# Mutations in a minibinder against organic hydroperoxide resistance protein

The target was bacterial organic hydroperoxide resistance protein.

Target sequence: MALYSTSARAEGGRNGHSETTDGAFKVDLALPKELGGNGKGNNPEQLFAAGYAACFDSAINHVARQQKIALESSAVNVSVSLNPNETGFALGVAIEVEITGLDQAAANDLVAQAHAVCPYSNAVKGNIYIKPVVKVK

Starting binder sequence: HVSREEFERLLAEAFRLTAEDRSLSPRQRRQVVAFLREFERLGPTLVGYTYFNQAIHILQKARSPYFRTFERIFDRLSQ

Computed backbone of the complex, before any changes:
Amino acid sequence: MALYSTSARAEGGRNGHSETTDGAFKVDLALPKELGGNGKGNNPEQLFAAGYAACFDSAINHVARQQKIALESSAVNVSVSLNPNETGFALGVAIEVEITGLDQAAANDLVAQAHAVCPYSNAVKGNIYIKPVVKVK
Amino acid sequence: HVSREEFERLLAEAFRLTAEDRSLSPRQRRQVVAFLREFERLGPTLVGYTYFNQAIHILQKARSPYFRTFERIFDRLSQ
């Protein structure tokens, strides 16, 4: 049984519009200037990066609470690159996590556990390689 | 953080191992080199890491004997 379900609809391609069917999240789409667009809108790569960062940060805090780890703060940075391949396109992804309140070894372990439980990480497992970078501050 | 000298040394090692890696097809070798060159250009930045990760992924798919060595190089480059 699913814990949560949501849906979205998009029209008009890279210069179109995307929104959840309940209308709660809406975004106008545009090609970035790097790809010849006007840069006035968002794109699927940005949505992927933002969603992944939010999901990964949530996973970190979930594991920390579950294991009673004295985490002071976390921040998750996600970079997404769009690359051509032989059949179409593929994403490259990098994750960098900033941690306070833990030493490097504990932070590394917490982030590794978060990566294992993160729904986005599980969704791309086997298709996109990611080794999270952990910076203790 | 990694010094410029250490960055250059670790990246040179990654290029050398790529050249030696008999598990890579010629196309895979060219792809790894291309990703490493993008990482070289961008440096140890979040954007740059996307390219080193893609190089590691090719080694993983090829079952390269250098897969874990590349992971260790990345750990040092991203300190």

All structures were computed, and every effect on binding is a prediction drawn from them rather than a measurement.

## 1. N53D

Binder N53, in helix 3, hydrogen-bonded to the backbone of target V93 and lay against target Y129. With N53D on the binder, predicted binding fell far below that of the parent sequence, here the starting binder. No reliable complex was obtained. Aspartate is similar in shape to asparagine, but it lacks the amide hydrogen-bond donor and adds a charge, either of which may have suited the target backbone poorly.

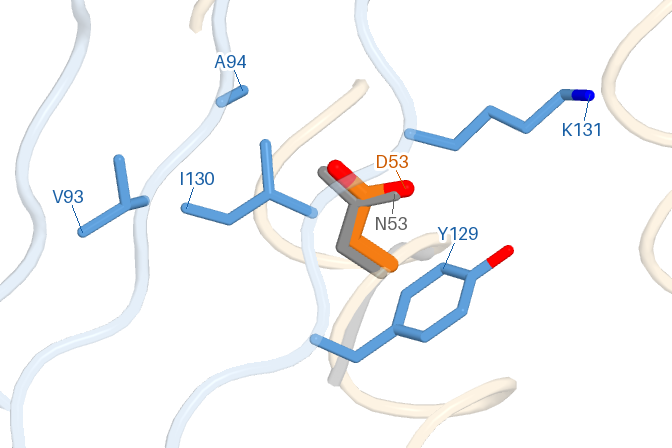
N53D near target V93, A94 and Y129–K131, with the old side chain in gray, the new one in orange and target residues in blue. Here and below, any dashes link polar atoms that lie close in one sampled model; only those that persist from model to model count as bonds in the text.

## 2. L46Q

Binder L46, in helix 3, lay across the target strands at N77–S79 and A94–E96. Predicted binding by the L46Q design resembled that of the parent sequence, which was retained. Glutamine contacted only target E96, forming a hydrogen bond, and binder Y49 lost contact with target V133. The new bond may have offset the reduced packing.

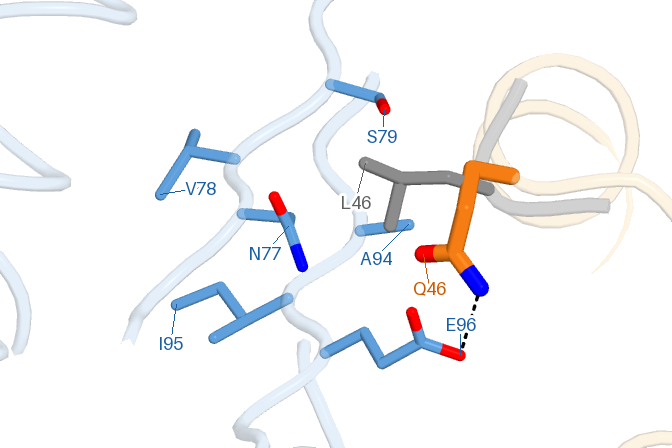
L46Q beside target N77–S79 and A94–E96.

## 3. F67M

Binder F67, in helix 4, rested against target Y129. In the F67M design, the modeled interaction with the target was preserved, and the mutation was not adopted. Methionine kept the same contact, suggesting that a flexible hydrophobic side chain could stand in for the ring.

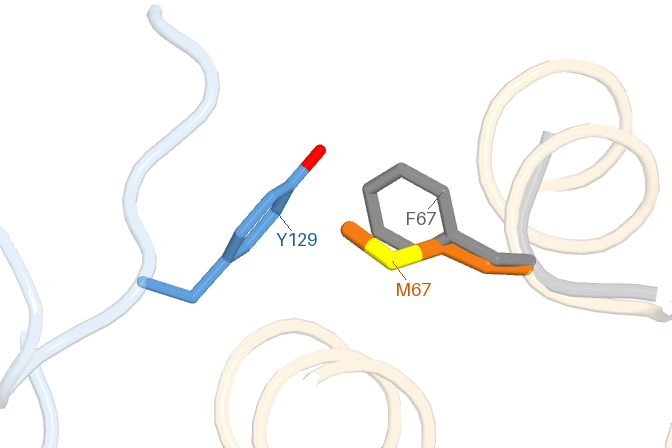
F67M beside target Y129.

## 4. H57G

Binder H57, in helix 3, contacted target N127 and Y129. The H57G mutation raised predicted binding far above that of the parent sequence and was carried forward. Glycine only grazed target Y129, so its own contacts did not explain the gain. Removing the imidazole may have relieved crowding and let the helix settle more favorably against the target.

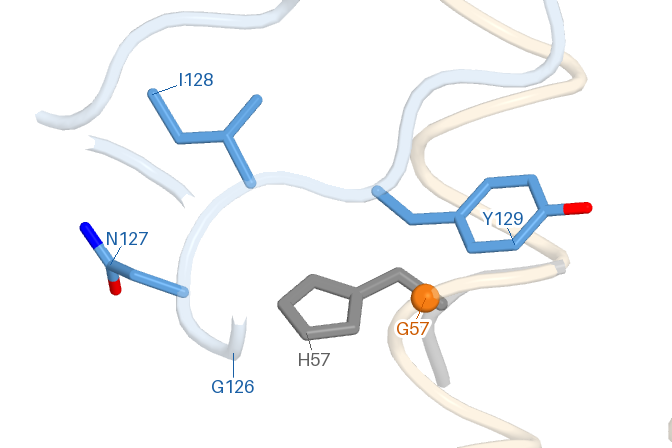
H57G with target G126, N127, I128 and Y129.

## 5. E71L

Binder E71, in helix 4, touched target Y129 and hydrogen-bonded to it. Predicted binding by the E71L design trailed that of the parent sequence, now carrying H57G. Leucine kept the packing but not the hydrogen bond, and binder D75 lost its packing against target K131. These losses apparently outweighed new contacts of binder Y51 with target S81 and binder Q60 with target Y129.

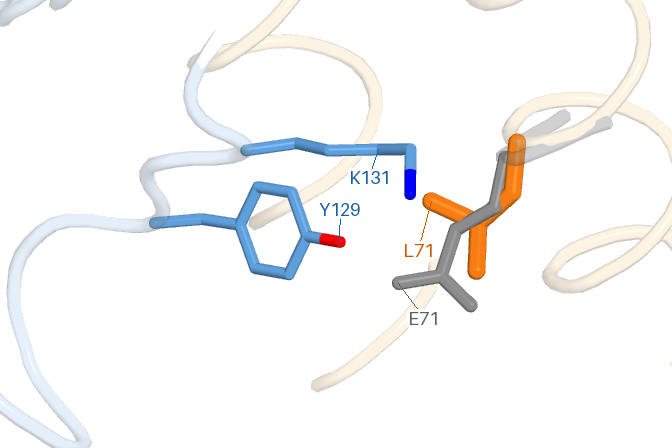
E71L with target Y129 and K131.

## 6. T50D

Binder T50, in helix 3, hydrogen-bonded to target S81 and contacted target S79 and G92–A94. In the T50D design, the computed interaction was strengthened relative to the parent sequence, and the mutation was kept alongside H57G. Aspartate hydrogen-bonded to target S79 and to both the side chain and backbone of S81, while staying against G92 and V93. The short carboxylate probably suited this cluster of hydroxyl and backbone donors.

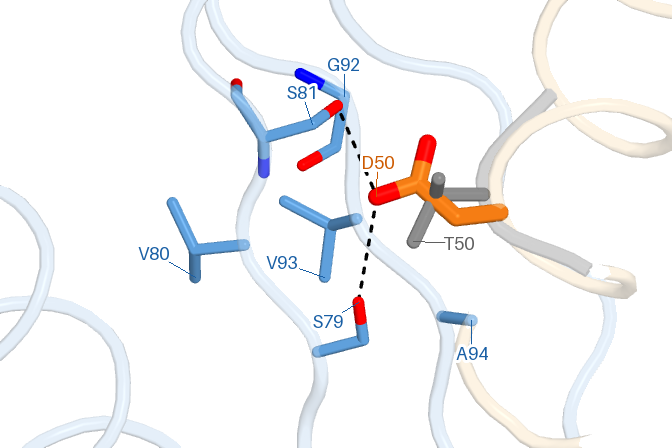
T50D facing target S79–S81 and G92–A94.

## 7. L46Q with H57G and T50D

In the new parent sequence, binder L46 still spanned target N77–S79 and A94–E96. This time, L46Q lowered predicted binding sharply. Glutamine hydrogen-bonded to the backbone of target N77 and touched S79, while binder D50 lost its bond to target S79. A mutation tolerated in design 2 was thus costly here, perhaps because the improved interface depended more on leucine packing.

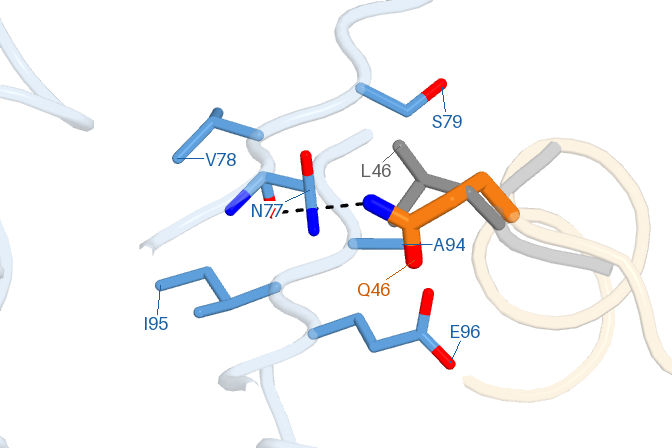
L46Q with target N77–S79 and A94–E96.

## 8. S78W

Binder S78, in helix 4, touched target V133 and made a backbone hydrogen bond to target K135. Modeled binding by the S78W design fell far short of that of the parent sequence. Tryptophan contacted target V133 and V134, but the K135 bond disappeared. Binder D50 also lost its bond to target S79, and binder N53 and E71 lost packing against target I130 and K131, respectively. Such scattered losses suggested that the bulky indole had shifted the binder.

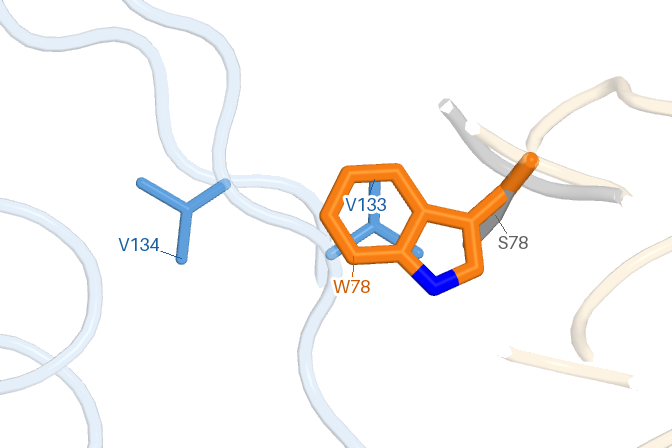
S78W beside target V133 and V134.

## 9. S78T

Binder S78, which contacted target V133 and K135, was next changed to threonine. In the S78T design, the predicted interaction was maintained, and the parent sequence was retained. Threonine kept both the packing and the backbone bond, consistent with room for a small side chain. Binder Y49 gained contact with target E96, whereas binder D50 lost its bond to target S79, so losing that bond did not always bring a net penalty.

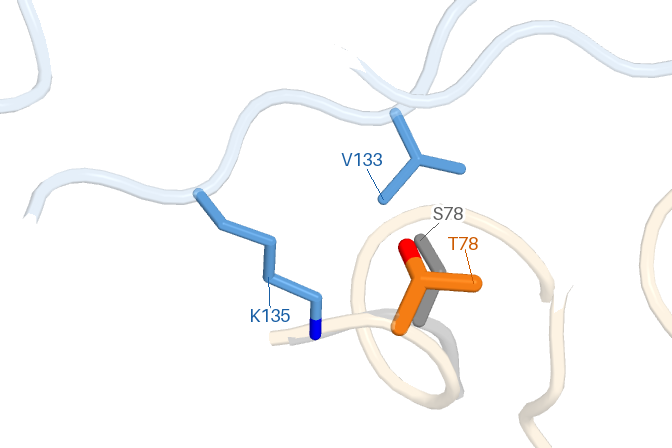
S78T beside target V133 and K135.

## 10. F74D

Binder F74, in helix 4, lay against target K131 and V133. With F74D, predicted binding dropped steeply from that of the parent sequence. Aspartate only brushed target Y129 and K131. Binder L46 lost contact with target V78, and binder N53 lost both its contact with target I130 and its bond to the K131 backbone. A short, charged group probably could not cover the nonpolar surface offered by the valine and the lysine's carbon chain.

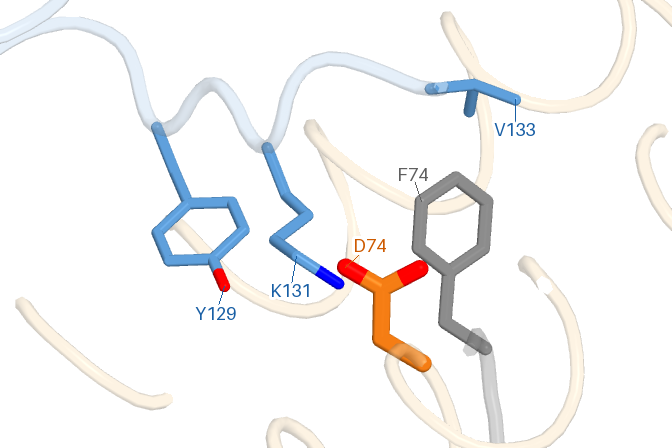
F74D with target Y129, K131 and V133.

## 11. D50E

Binder D50 hydrogen-bonded to target S79 and S81 and touched G92 and V93. Computed binding by the D50E design lagged behind that of the parent sequence. Glutamate kept the bonds to target S81 and added contact with A94, but lost the S79 bond, and binder Q54 no longer bonded to target S81. Because the charge was unchanged, the extra methylene probably left the carboxylate less well placed.

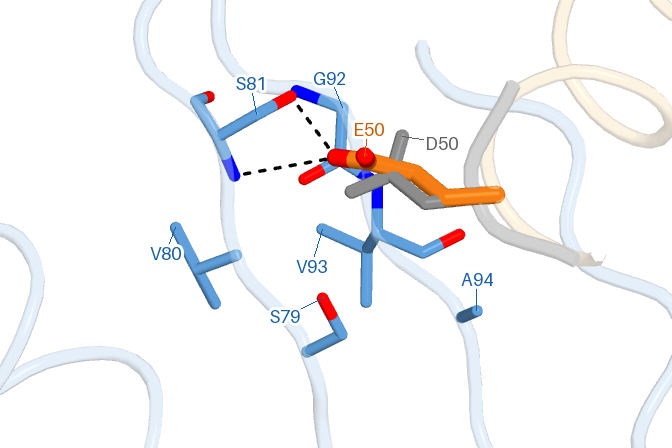
D50E facing target S79–S81 and G92–A94.

## 12. V47A

Binder V47, in helix 3, made only marginal contact with target S79. In the V47A design, the predicted interaction was essentially unchanged, and the parent sequence was kept. Alanine made a similarly faint contact, suggesting that this side chain contributed little.

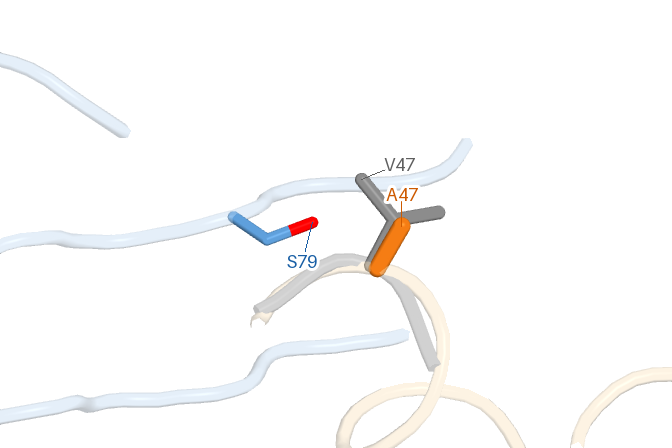
V47A near target S79.

## 13. D75S

Binder D75, in helix 4, lay against target K131 and formed a salt bridge with it. D75S left predicted binding about level with that of the parent sequence and was not adopted. Serine scarcely reached target K131, and binder E71 also lost contact with that lysine. The salt bridge apparently added little, as is common when water competes for charged groups.

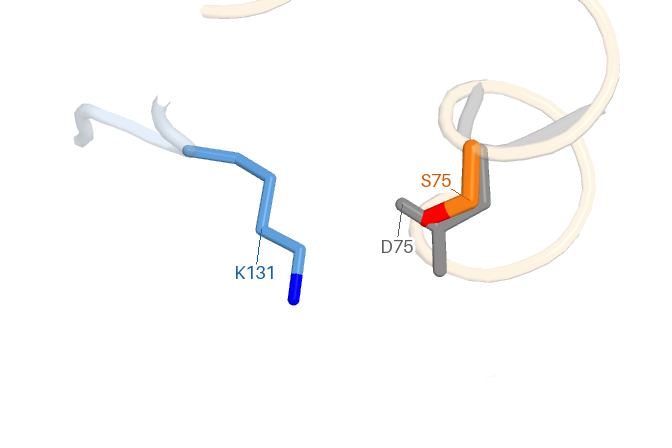
D75S near target K131.

## 14. N53W

In the parent sequence, binder N53 hydrogen-bonded to the backbones of target V93 and K131 and contacted Y129 and I130. Predicted binding by the N53W design trailed far behind, and the binder could not be placed on the target with confidence. The large indole probably could neither fit this site nor reproduce the amide's bridge between backbone segments.

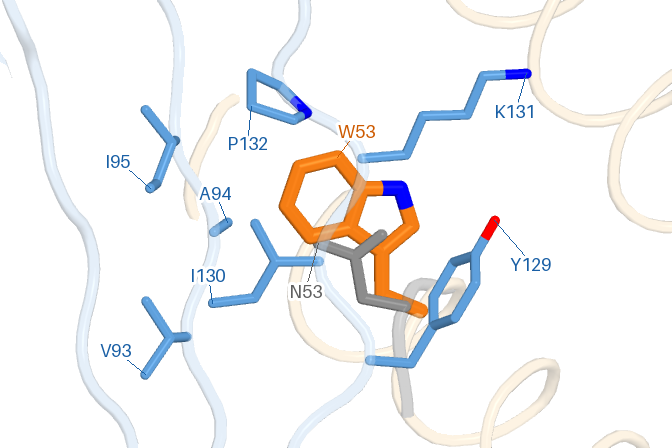
N53W with target V93–I95 and Y129–P132.

## 15. L46S

Binder L46 covered target N77–S79 and A94–E96. In the L46S design, the modeled interaction was weakened relative to the parent sequence. Serine made only a hydrogen bond to target E96, and the bonds from binder D50 to target S79 and from the binder S78 backbone to target K135 were lost. As in design 7, a polar contact seemed unable to replace leucine packing in this background, although the contacts did not explain why serine cost less than glutamine.

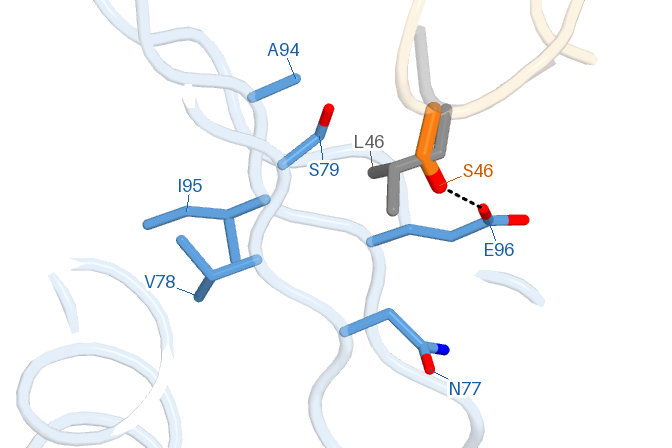
L46S beside target N77–S79 and A94–E96.

## 16. N53E

Binder N53 bridged the backbones of target V93 and K131. With N53E, predicted binding declined from that of the parent sequence. Glutamate stayed against target Y129 and I130 and bonded to the K131 backbone, but not to V93, and binder E71 lost contact with target K131. The missing amide donor could account for both acidic mutations faring poorly, with glutamate's longer reach perhaps softening the loss.

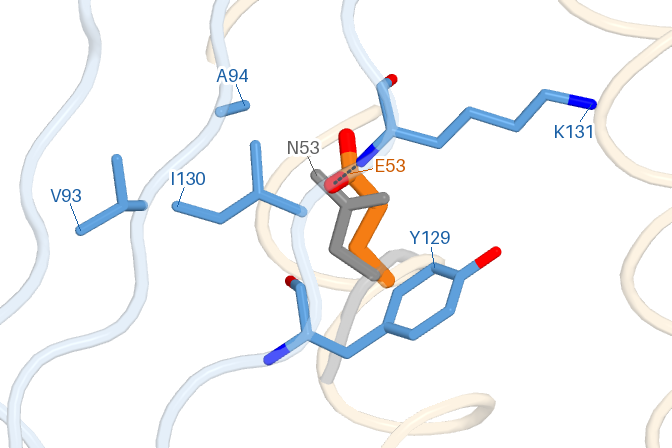
N53E with target V93, A94 and Y129–K131.

## 17. D50S

The carboxylate of binder D50 engaged target S79 and S81. Computed binding by the D50S design was far below that of the parent sequence. Serine touched target V93 and A94 but made none of those hydrogen bonds. Binder N53 lost contact with target I130, and a new backbone bond from binder L46 to target S79 did not compensate. A small hydroxyl probably could not span the donors that aspartate reached.

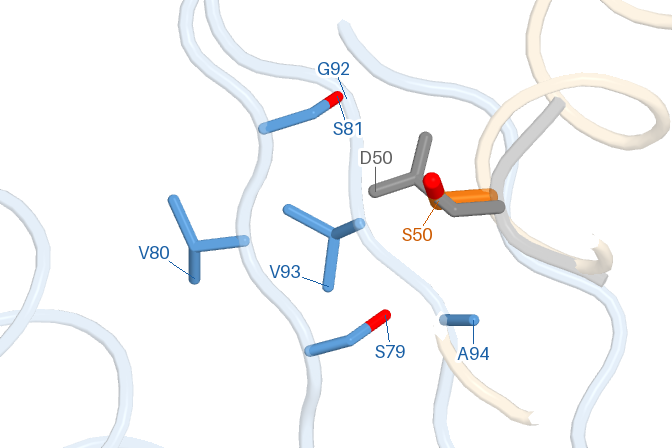
D50S facing target S79–S81 and G92–A94.

## 18. F74Y

The ring of binder F74 rested on target K131 and V133. In the F74Y design, the predicted interaction was preserved, and the parent sequence was retained. Tyrosine kept both contacts and added a hydrogen bond to the target K131 backbone, while binder N53 and E71 lost packing against target I130 and K131, respectively. Together with F74D, this suggested that the ring mattered more than an added polar group.

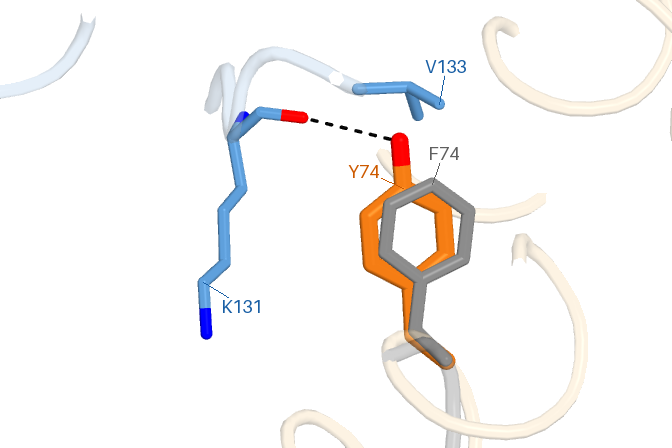
F74Y beside target K131 and V133.

## Final design and interface preferences

The best design carried H57G and T50D, and its predicted binding far exceeded that of the starting binder.

Final binder sequence: HVSREEFERLLAEAFRLTAEDRSLSPRQRRQVVAFLREFERLGPTLVGYDYFNQAIGILQKARSPYFRTFERIFDRLSQ

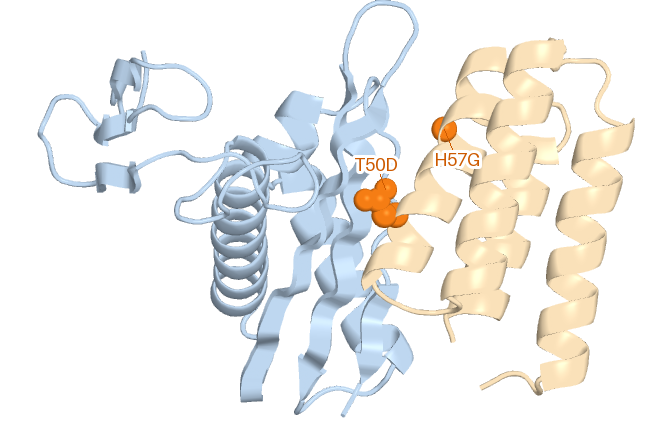
The final complex, with the target in pale blue, the binder in pale orange and the H57G and T50D sites as orange spheres.

The predictions favored a binder that met the target's strands and the Y129–K131 loop with closely fitted polar groups flanked by hydrophobic side chains. On helix 3, they favored aspartate at position 50 for target S79 and S81, asparagine at 53 for the target V93 and K131 backbones, leucine at 46 across the strands, and glycine over histidine at 57. On helix 4, they favored glutamate at 71 for target Y129, an aromatic ring at 74 over target K131 and V133, and a small residue such as serine or threonine at 78. Binder positions 47, 67 and 75 tolerated the mutations tried.

The binder changes to avoid, by the same predictions, were acidic or bulky residues at 53, a longer acid or a small hydroxyl at 50, leucine at 71, aspartate at 74, tryptophan at 78 and, once G57 and D50 were in place, polar residues at 46.